Side-chain preferences of a minibinder for a Rhizobiaceae GCN5-related N-acetyltransferase

A phenylalanine set in a loop, among several arginines and glutamates, is the most distinctive residue of the site considered here. The target is a GCN5-related N-acetyltransferase from Rhizobiaceae, and the binder is a helical minibinder of 81 residues.

Target sequence: MTALTVRRATVEDIAFLMATERLPGYERTVGRFEEQEHREQLSDPNWLYLVAEDKGFAILQGLSNRDGNLCMRRFIVAEQFRGIGSRLLPSVINAIFEQTRTHRLWLHYVCGNEPAARLYARHGFQIEGIEREAGLRPDGTRFDLINASLLRPEWAATKG

Starting design: MSEREKVIEEQRAVQVDAMKILYKAKGEEFDEEEFSSLSAKEQFFKIMDVQDDNPEVVTDESRAMVKRAYELAQEAEALAQ

The two are predicted to dock like this:
Amino acid sequence: MTALTVRRATVEDIAFLMATERLPGYERTVGRFEEQEHREQLSDPNWLYLVAEDKGFAILQGLSNRDGNLCMRRFIVAEQFRGIGSRLLPSVINAIFEQTRTHRLWLHYVCGNEPAARLYARHGFQIEGIEREAGLRPDGTRFDLINASLLRPEWAATKG
Amino acid sequence: MSEREKVIEEQRAVQVDAMKILYKAKGEEFDEEEFSSLSAKEQFFKIMDVQDDNPEVVTDESRAMVKRAYELAQEAEALAQ
């Protein structure tokens, strides 16, 4: 299995980011940022955008957190059910722990998103709980989010 | 008999076909009997494991079947509520 190369995104990547967020099949499981939000976040040192050319991306928030907590706000692949997520996620995790002082990498995902649940569990994320009715869809329906996290010592143990 | 059970049965059939395609592309023998003994959910995750471990064998055809299986799984969950 060949790991994907990740790099930091630039404003030239925004078209790819937005198109990927809006792919058919992501309507109920993937959040979206508007162009201006991406522009502001790319220029904000509290945010980190990692992109694998044409394959997917991750958006992290919280580099300024003094306790070492970093949130993966987005993890999105350009083509589902082709194994890309399992190639991308290790590269993103390694980049985070190698390039930042993060202790706890955390995320949430839509309850019932079994591909996401499997992917994160397979890579060592542990479920912390349920955010009851924390999501709101444009049609007004609510949904639960699952919280999970990966700790630096756990990641470090896989390097042996 | 139930609508939900019919959807799950279709899901299982699609998953068997997807694995046959994947294993043919791997050049390996597929133990269909062992796979068919798994639950529909276990079958789906097994397919995801094979794809993760062998990304080069994933075709547009097998991917379409996996996507269809996922859609059927979501339909079955909706019927359980």

In the starting design, the binder's third helix presents aspartates to target Arg118 and Arg122, while its fourth helix lies against the phenylalanine, target Phe81. Every structure and outcome described is a computed prediction, not a laboratory measurement. Mutations are always in the binder, and each variant is made from and compared with the best design so far, called the reference.

1. With threonine in place of Asp53, predicted binding is greatly weakened relative to the reference. Asp53 forms a salt bridge with target Arg122, which neutral threonine cannot do. The variant has no reliable modelled placement, so the missing charge is a plausible cause rather than a demonstrated one.

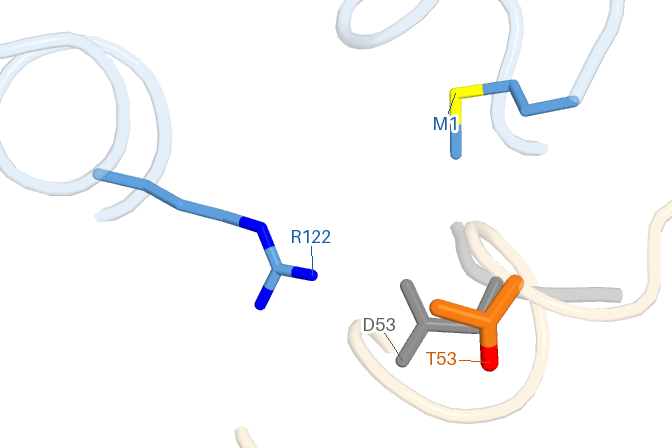
Threonine (orange) in place of Asp53 (gray), overlaid on the reference pose, with target Met1 and Arg122 in blue. In every panel, a dashed line is a polar contact in that particular model; the discussion ignores those that don't recur across predictions.

2. Given glutamine in place of Asp49 and methionine in place of Lys67, binding is expected to be sharply diminished. Asp49 pairs with target Arg118 and Arg122, and Lys67 rests against target Phe81. Both mutations remove a charge, but the new complex is too uncertain to read, and their effects cannot be separated.

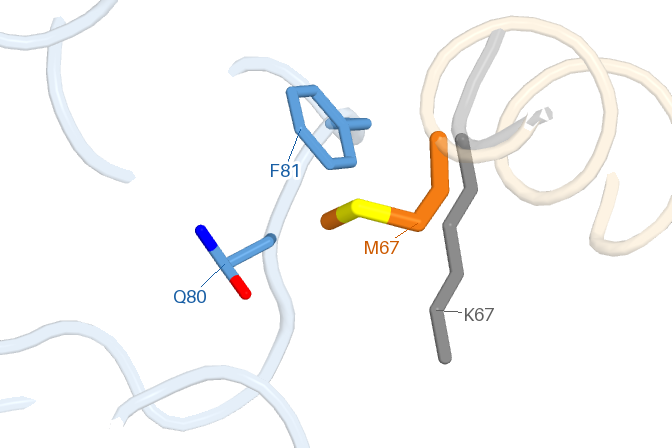
Methionine in place of Lys67, overlaid on the reference pose beside target Gln80 and Phe81.

3. For the variant with asparagine in place of Phe44, we would expect much weaker binding than for the reference. Phe44 only grazes target Phe81 and Pro115, so its contacts hardly explain why no dependable complex emerges. Its ring may support the surrounding binder side chains in a way that a small polar group cannot.

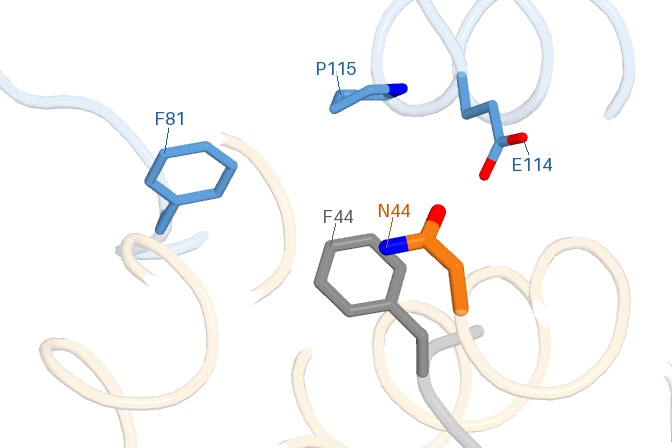
Asparagine in place of Phe44, with target Phe81, Glu114 and Pro115.

4. Once arginine is introduced in place of Phe44 and leucine in place of Asp49, the design becomes a far weaker predicted binder. Its position on the target is unresolved. Leucine cannot reproduce the salt bridges to target Arg118 and Arg122, and arginine adds positive charge near an already basic surface, so either mutation could be responsible.

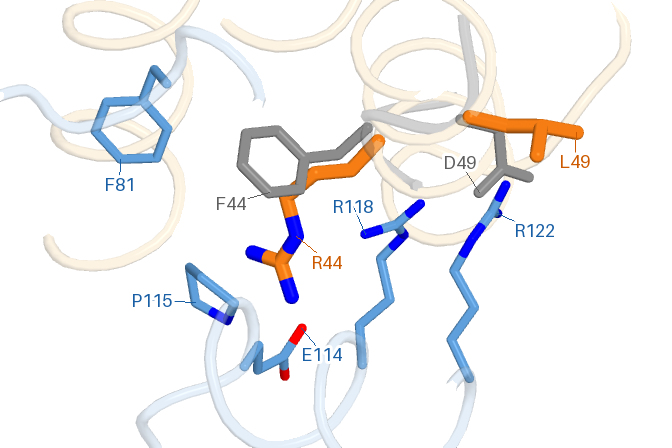
Leucine in place of Asp49 and arginine in place of Phe44, overlaid on the reference pose with target Phe81, Glu114, Pro115, Arg118 and Arg122.

5. Against this target, the variant with glutamate in place of Asp49 is modelled as a much worse binder than the reference. Glutamate keeps the charge and adds just one methylene, yet no trustworthy pose results. The pairing with target Arg118 and Arg122 therefore seems to depend on the reach of aspartate as well as its charge.

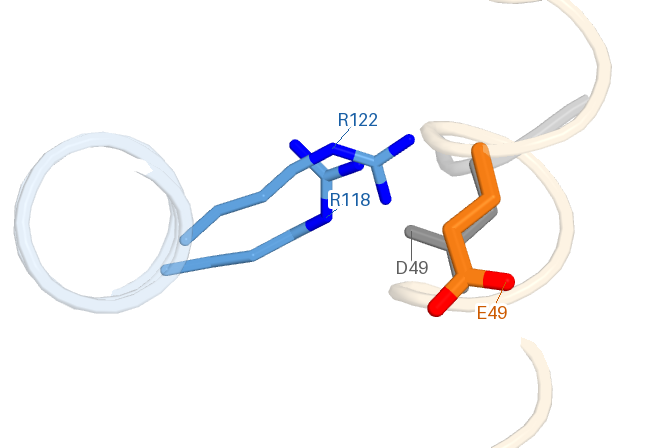
Glutamate in place of Asp49, overlaid on the reference pose with target Arg118 and Arg122.

6. With tyrosine in place of Lys41 and serine in place of Thr59, computed binding is severely weakened. Lys41 makes a salt bridge with target Glu114, whereas Thr59 merely brushes target Arg82. Removing that charge pair could be costly, but the mutations come together and the variant's own contacts cannot be established.

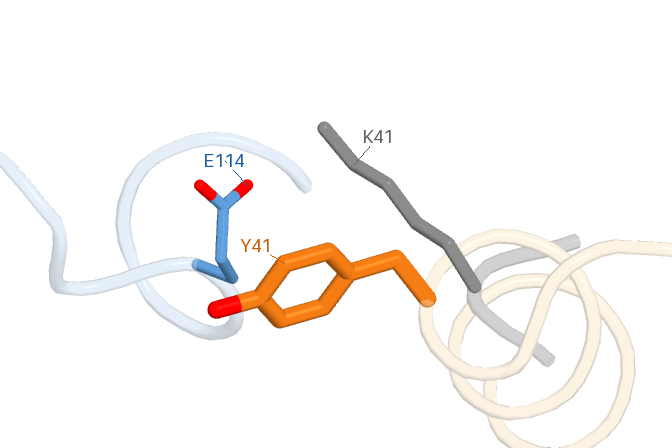
Tyrosine in place of Lys41, with target Glu114.

7. Given alanine in place of Val58, expected binding is essentially unaltered. Val58 lies against target Arg82 and shares a backbone hydrogen bond with it, while alanine makes no lasting contact. Binder Asp52 shifts its packing from target Ser86 to Met1, and binder Arg63 loses its packing against target Glu79 and its hydrogen bond to the target Gln80 backbone. These changes appear tolerable, but the reference keeps valine.

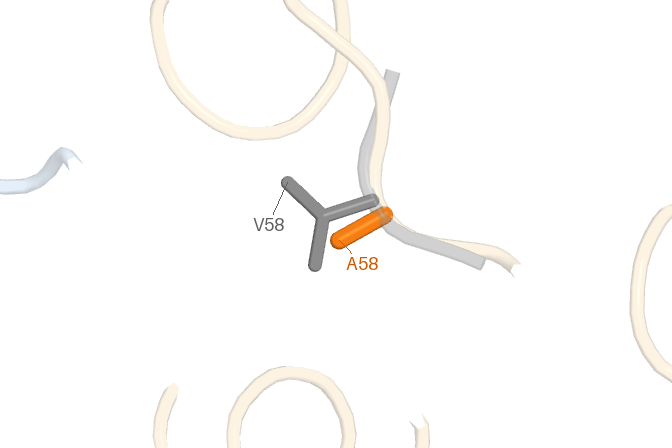
Alanine in place of Val58, with the earlier binder overlaid on the variant's pose and no target residue near enough to draw.

8. For the variant with arginine in place of Lys41 and leucine in place of Tyr70, we would expect binding far below that of the reference. Arginine could in principle still pair with target Glu114, while leucine lacks the flat ring that Tyr70 sets against target Phe81 and Pro115. With no settled pose and neither mutation tested alone, the cause remains open.

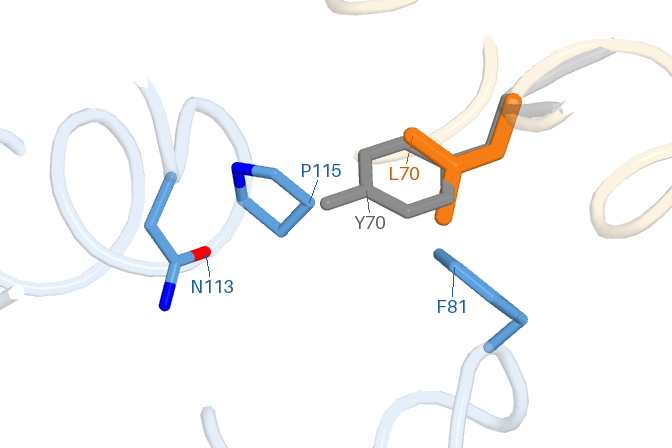
Leucine in place of Tyr70, overlaid on the reference pose with target Phe81, Asn113 and Pro115.

9. Once tyrosine stands in place of Phe44 and lysine in place of Gln74, the design is predicted to bind much more weakly. Phe44 has only marginal contact with target Phe81 and Pro115, and Gln74 has no persistent target partner. The old contacts thus offer no explanation, and the new ones cannot be assigned with confidence.

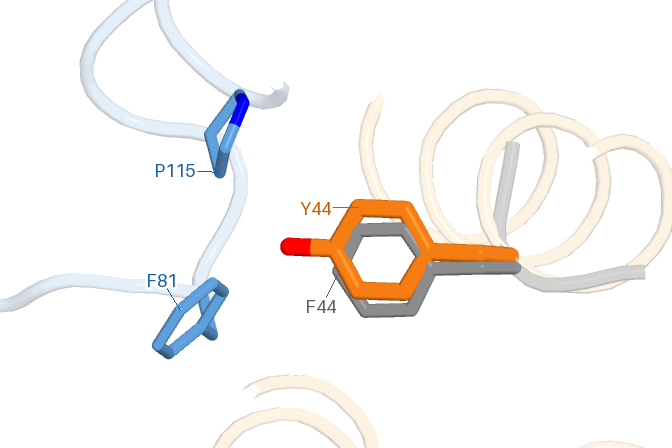
Tyrosine in place of Phe44, overlaid on the reference pose with target Phe81 and Pro115.

10. The variant with valine in place of Gln51 is modelled as a far better binder than the reference. Gln51 scarcely reaches target Phe81, whereas valine sits against target Arg82, and binder Val58 ceases to pack there. A compact nonpolar group probably suits the aliphatic stem of that arginine better than a flexible amide does. This variant becomes the reference.

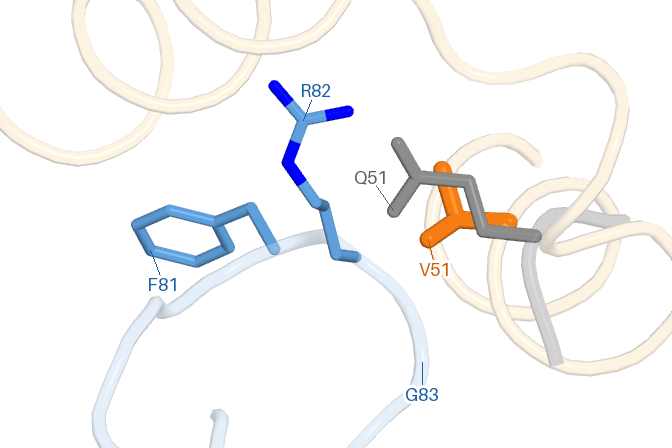
Valine in place of Gln51, with target Phe81, Arg82 and Gly83.

11. With tyrosine in place of Val66, predicted binding is greatly weakened relative to the new reference. Both residues lie against target Phe81, and tyrosine adds a hydrogen bond to its backbone. The contacts do not account for the loss, which shows that an extra hydrogen bond need not improve a design.

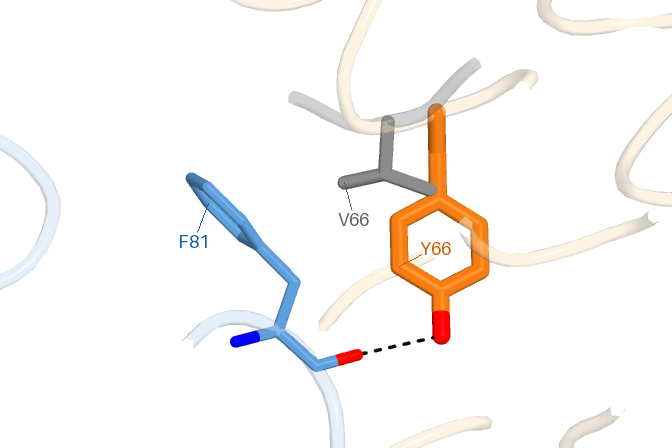
Tyrosine in place of Val66, with target Phe81.

12. Given serine in place of Pro55 and tyrosine in place of Val66, binding is expected to improve. Pro55 touches target Met1, whereas serine lies against target Gly83, and Tyr66 maintains the packing with target Phe81. Binder Met48 trades target Phe81 for Pro115 and Leu119, and binder Val58 again rests against target Arg82. Target Arg118 loses its backbone hydrogen bond with binder Met48 and its salt bridge with binder Asp52. Only serine distinguishes this variant from the preceding one, so a more flexible loop may let the interface accommodate the larger ring, although serine is not tested alone. Both mutations enter the reference.

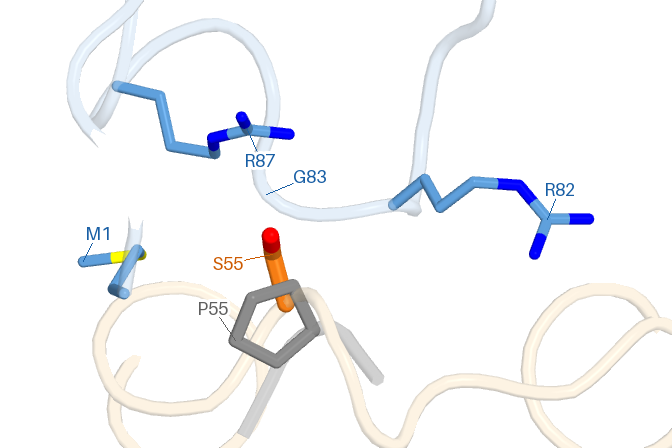
Serine in place of Pro55, with target Met1, Arg82, Gly83 and Arg87.

13. For the variant with lysine in place of Arg63, we would expect much weaker binding. Arg63 lies along target Glu79 and Phe81, forms a salt bridge with the former, and donates a hydrogen bond to the target Gln80 backbone. Lysine retains the charge but yields no convincing pose, suggesting that the broad guanidinium group is needed to make these interactions together.

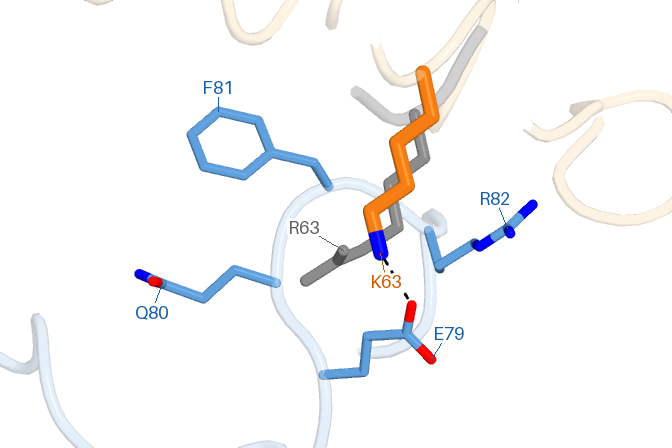
Lysine in place of Arg63, with target Glu79, Gln80, Phe81 and Arg82.

14. Once leucine is introduced in place of Val51, the design becomes a far weaker predicted binder. Valine fits against target Arg82, while the leucine variant cannot be placed with any certainty. Since both glutamine and leucine fare worse, this position appears to prefer a short side chain, and hydrophobicity alone seems insufficient.

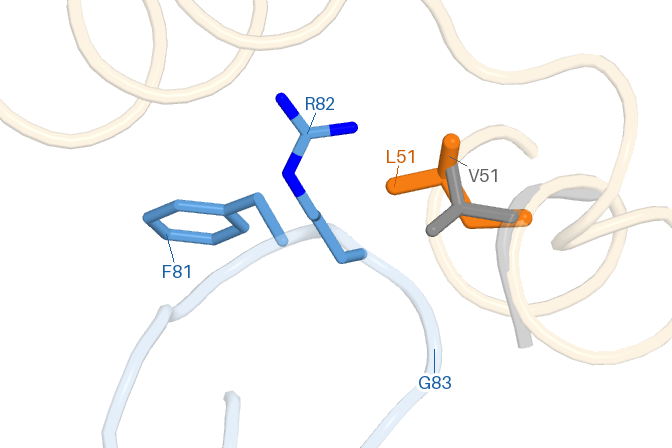
Leucine in place of Val51, with target Phe81, Arg82 and Gly83.

15. Against this target, the variant with histidine in place of Arg63 is computed to be a much worse binder than the reference. Histidine touches target Glu79, Phe81 and Arg82 and keeps the hydrogen bond to the target Gln80 backbone, but lacks the salt bridge. Binder Phe44 and Met48 settle against target Phe81, and Met48 gives up packing with target Pro115, Arg118 and Leu119 while regaining its backbone hydrogen bond to that arginine. Taken with the lysine result, this suggests that position 63 needs both the charge and the shape of arginine.

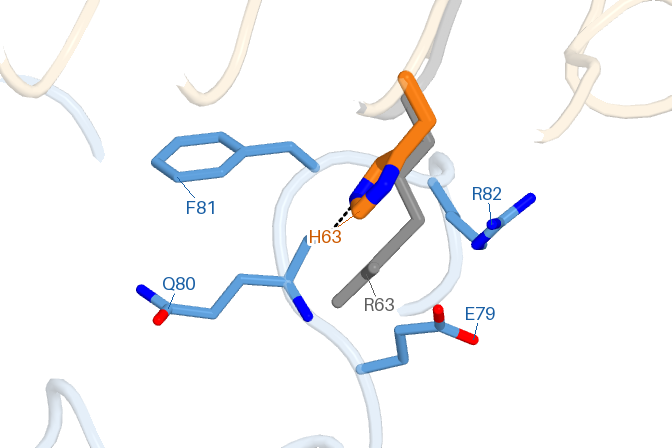
Histidine in place of Arg63, with target Glu79, Gln80, Phe81 and Arg82.

16. With phenylalanine in place of Asp60 and tyrosine in place of Lys67, predicted binding is sharply weakened. Asp60 pairs with target Arg82 despite lying near the like charge of target Glu79, and Lys67 flanks target Phe81. The new arrangement is indeterminate, and either the missing charges or the added aromatic bulk might be to blame.

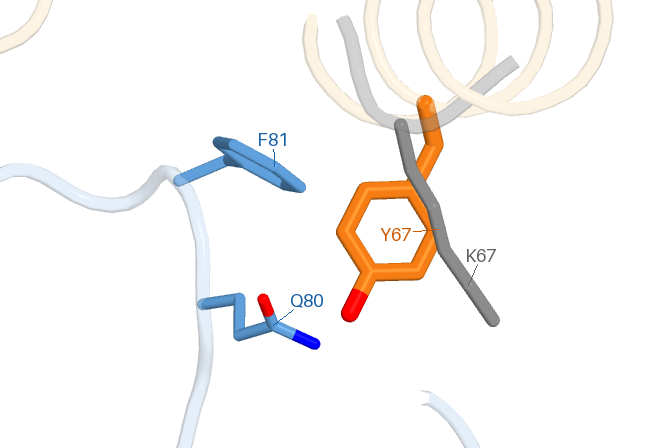
Tyrosine in place of Lys67, with target Gln80 and Phe81.

17. Given methionine in place of Glu56, expected binding is greatly diminished. This loop residue makes only glancing contact with target Met1 and Thr2, yet its replacement leaves no well-defined complex. The contacts do not explain so large an effect.

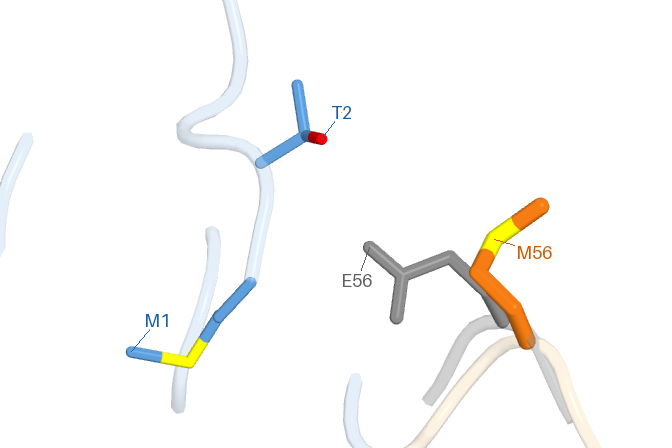
Methionine in place of Glu56, with target Met1 and Thr2.

The best design of the series is variant 12, which carries valine in place of Gln51, serine in place of Pro55 and tyrosine in place of Val66. Its interface is modelled with confidence, and its predicted binding is far better than that of the starting design.

Final design: MSEREKVIEEQRAVQVDAMKILYKAKGEEFDEEEFSSLSAKEQFFKIMDVVDDNSEVVTDESRAMYKRAYELAQEAEALAQ

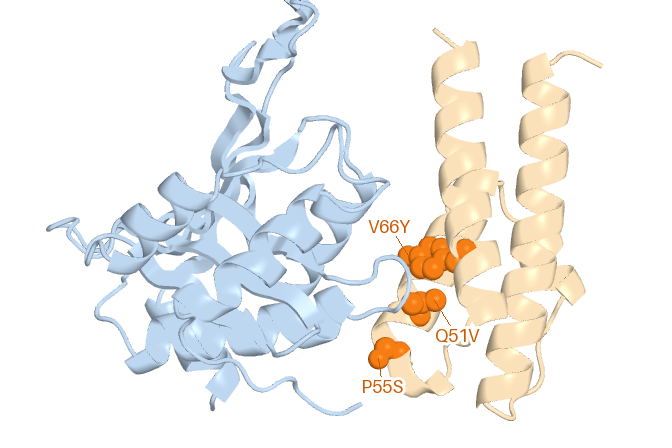
The whole final complex, with the target in pale blue, the binder in pale orange and the side chains that differ from the start as orange spheres.

The predictions favor a binder that matches the target's charged helical face and surrounds its phenylalanine loop. On the helical face, binder Asp49, Asp52 and Asp53 engage target Arg122, with Asp49 also reaching target Arg118, and binder Lys41 pairs with target Glu114. Binder Phe45 and Met48 supply nonpolar packing alongside. At the loop, the preferred binder residues are a short, branched valine at 51 against target Arg82 and an arginine at 63 spanning target Glu79 to Phe81. Binder Asp60 adds a salt bridge to target Arg82, while Tyr66, Lys67 and Tyr70 of the binder cover target Phe81. Tyrosine at 66 is favored only together with serine at 55, and position 58 tolerates alanine, at least in the starting design.

The predictions argue against even conservative replacements at closely fitted positions, namely glutamate at 49, leucine at 51 and lysine at 63. They also disfavor giving up the charge at 53 or 63. Sparse contact is no guarantee that a position is free to change, as asparagine at 44 and methionine at 56 both carry a large predicted cost.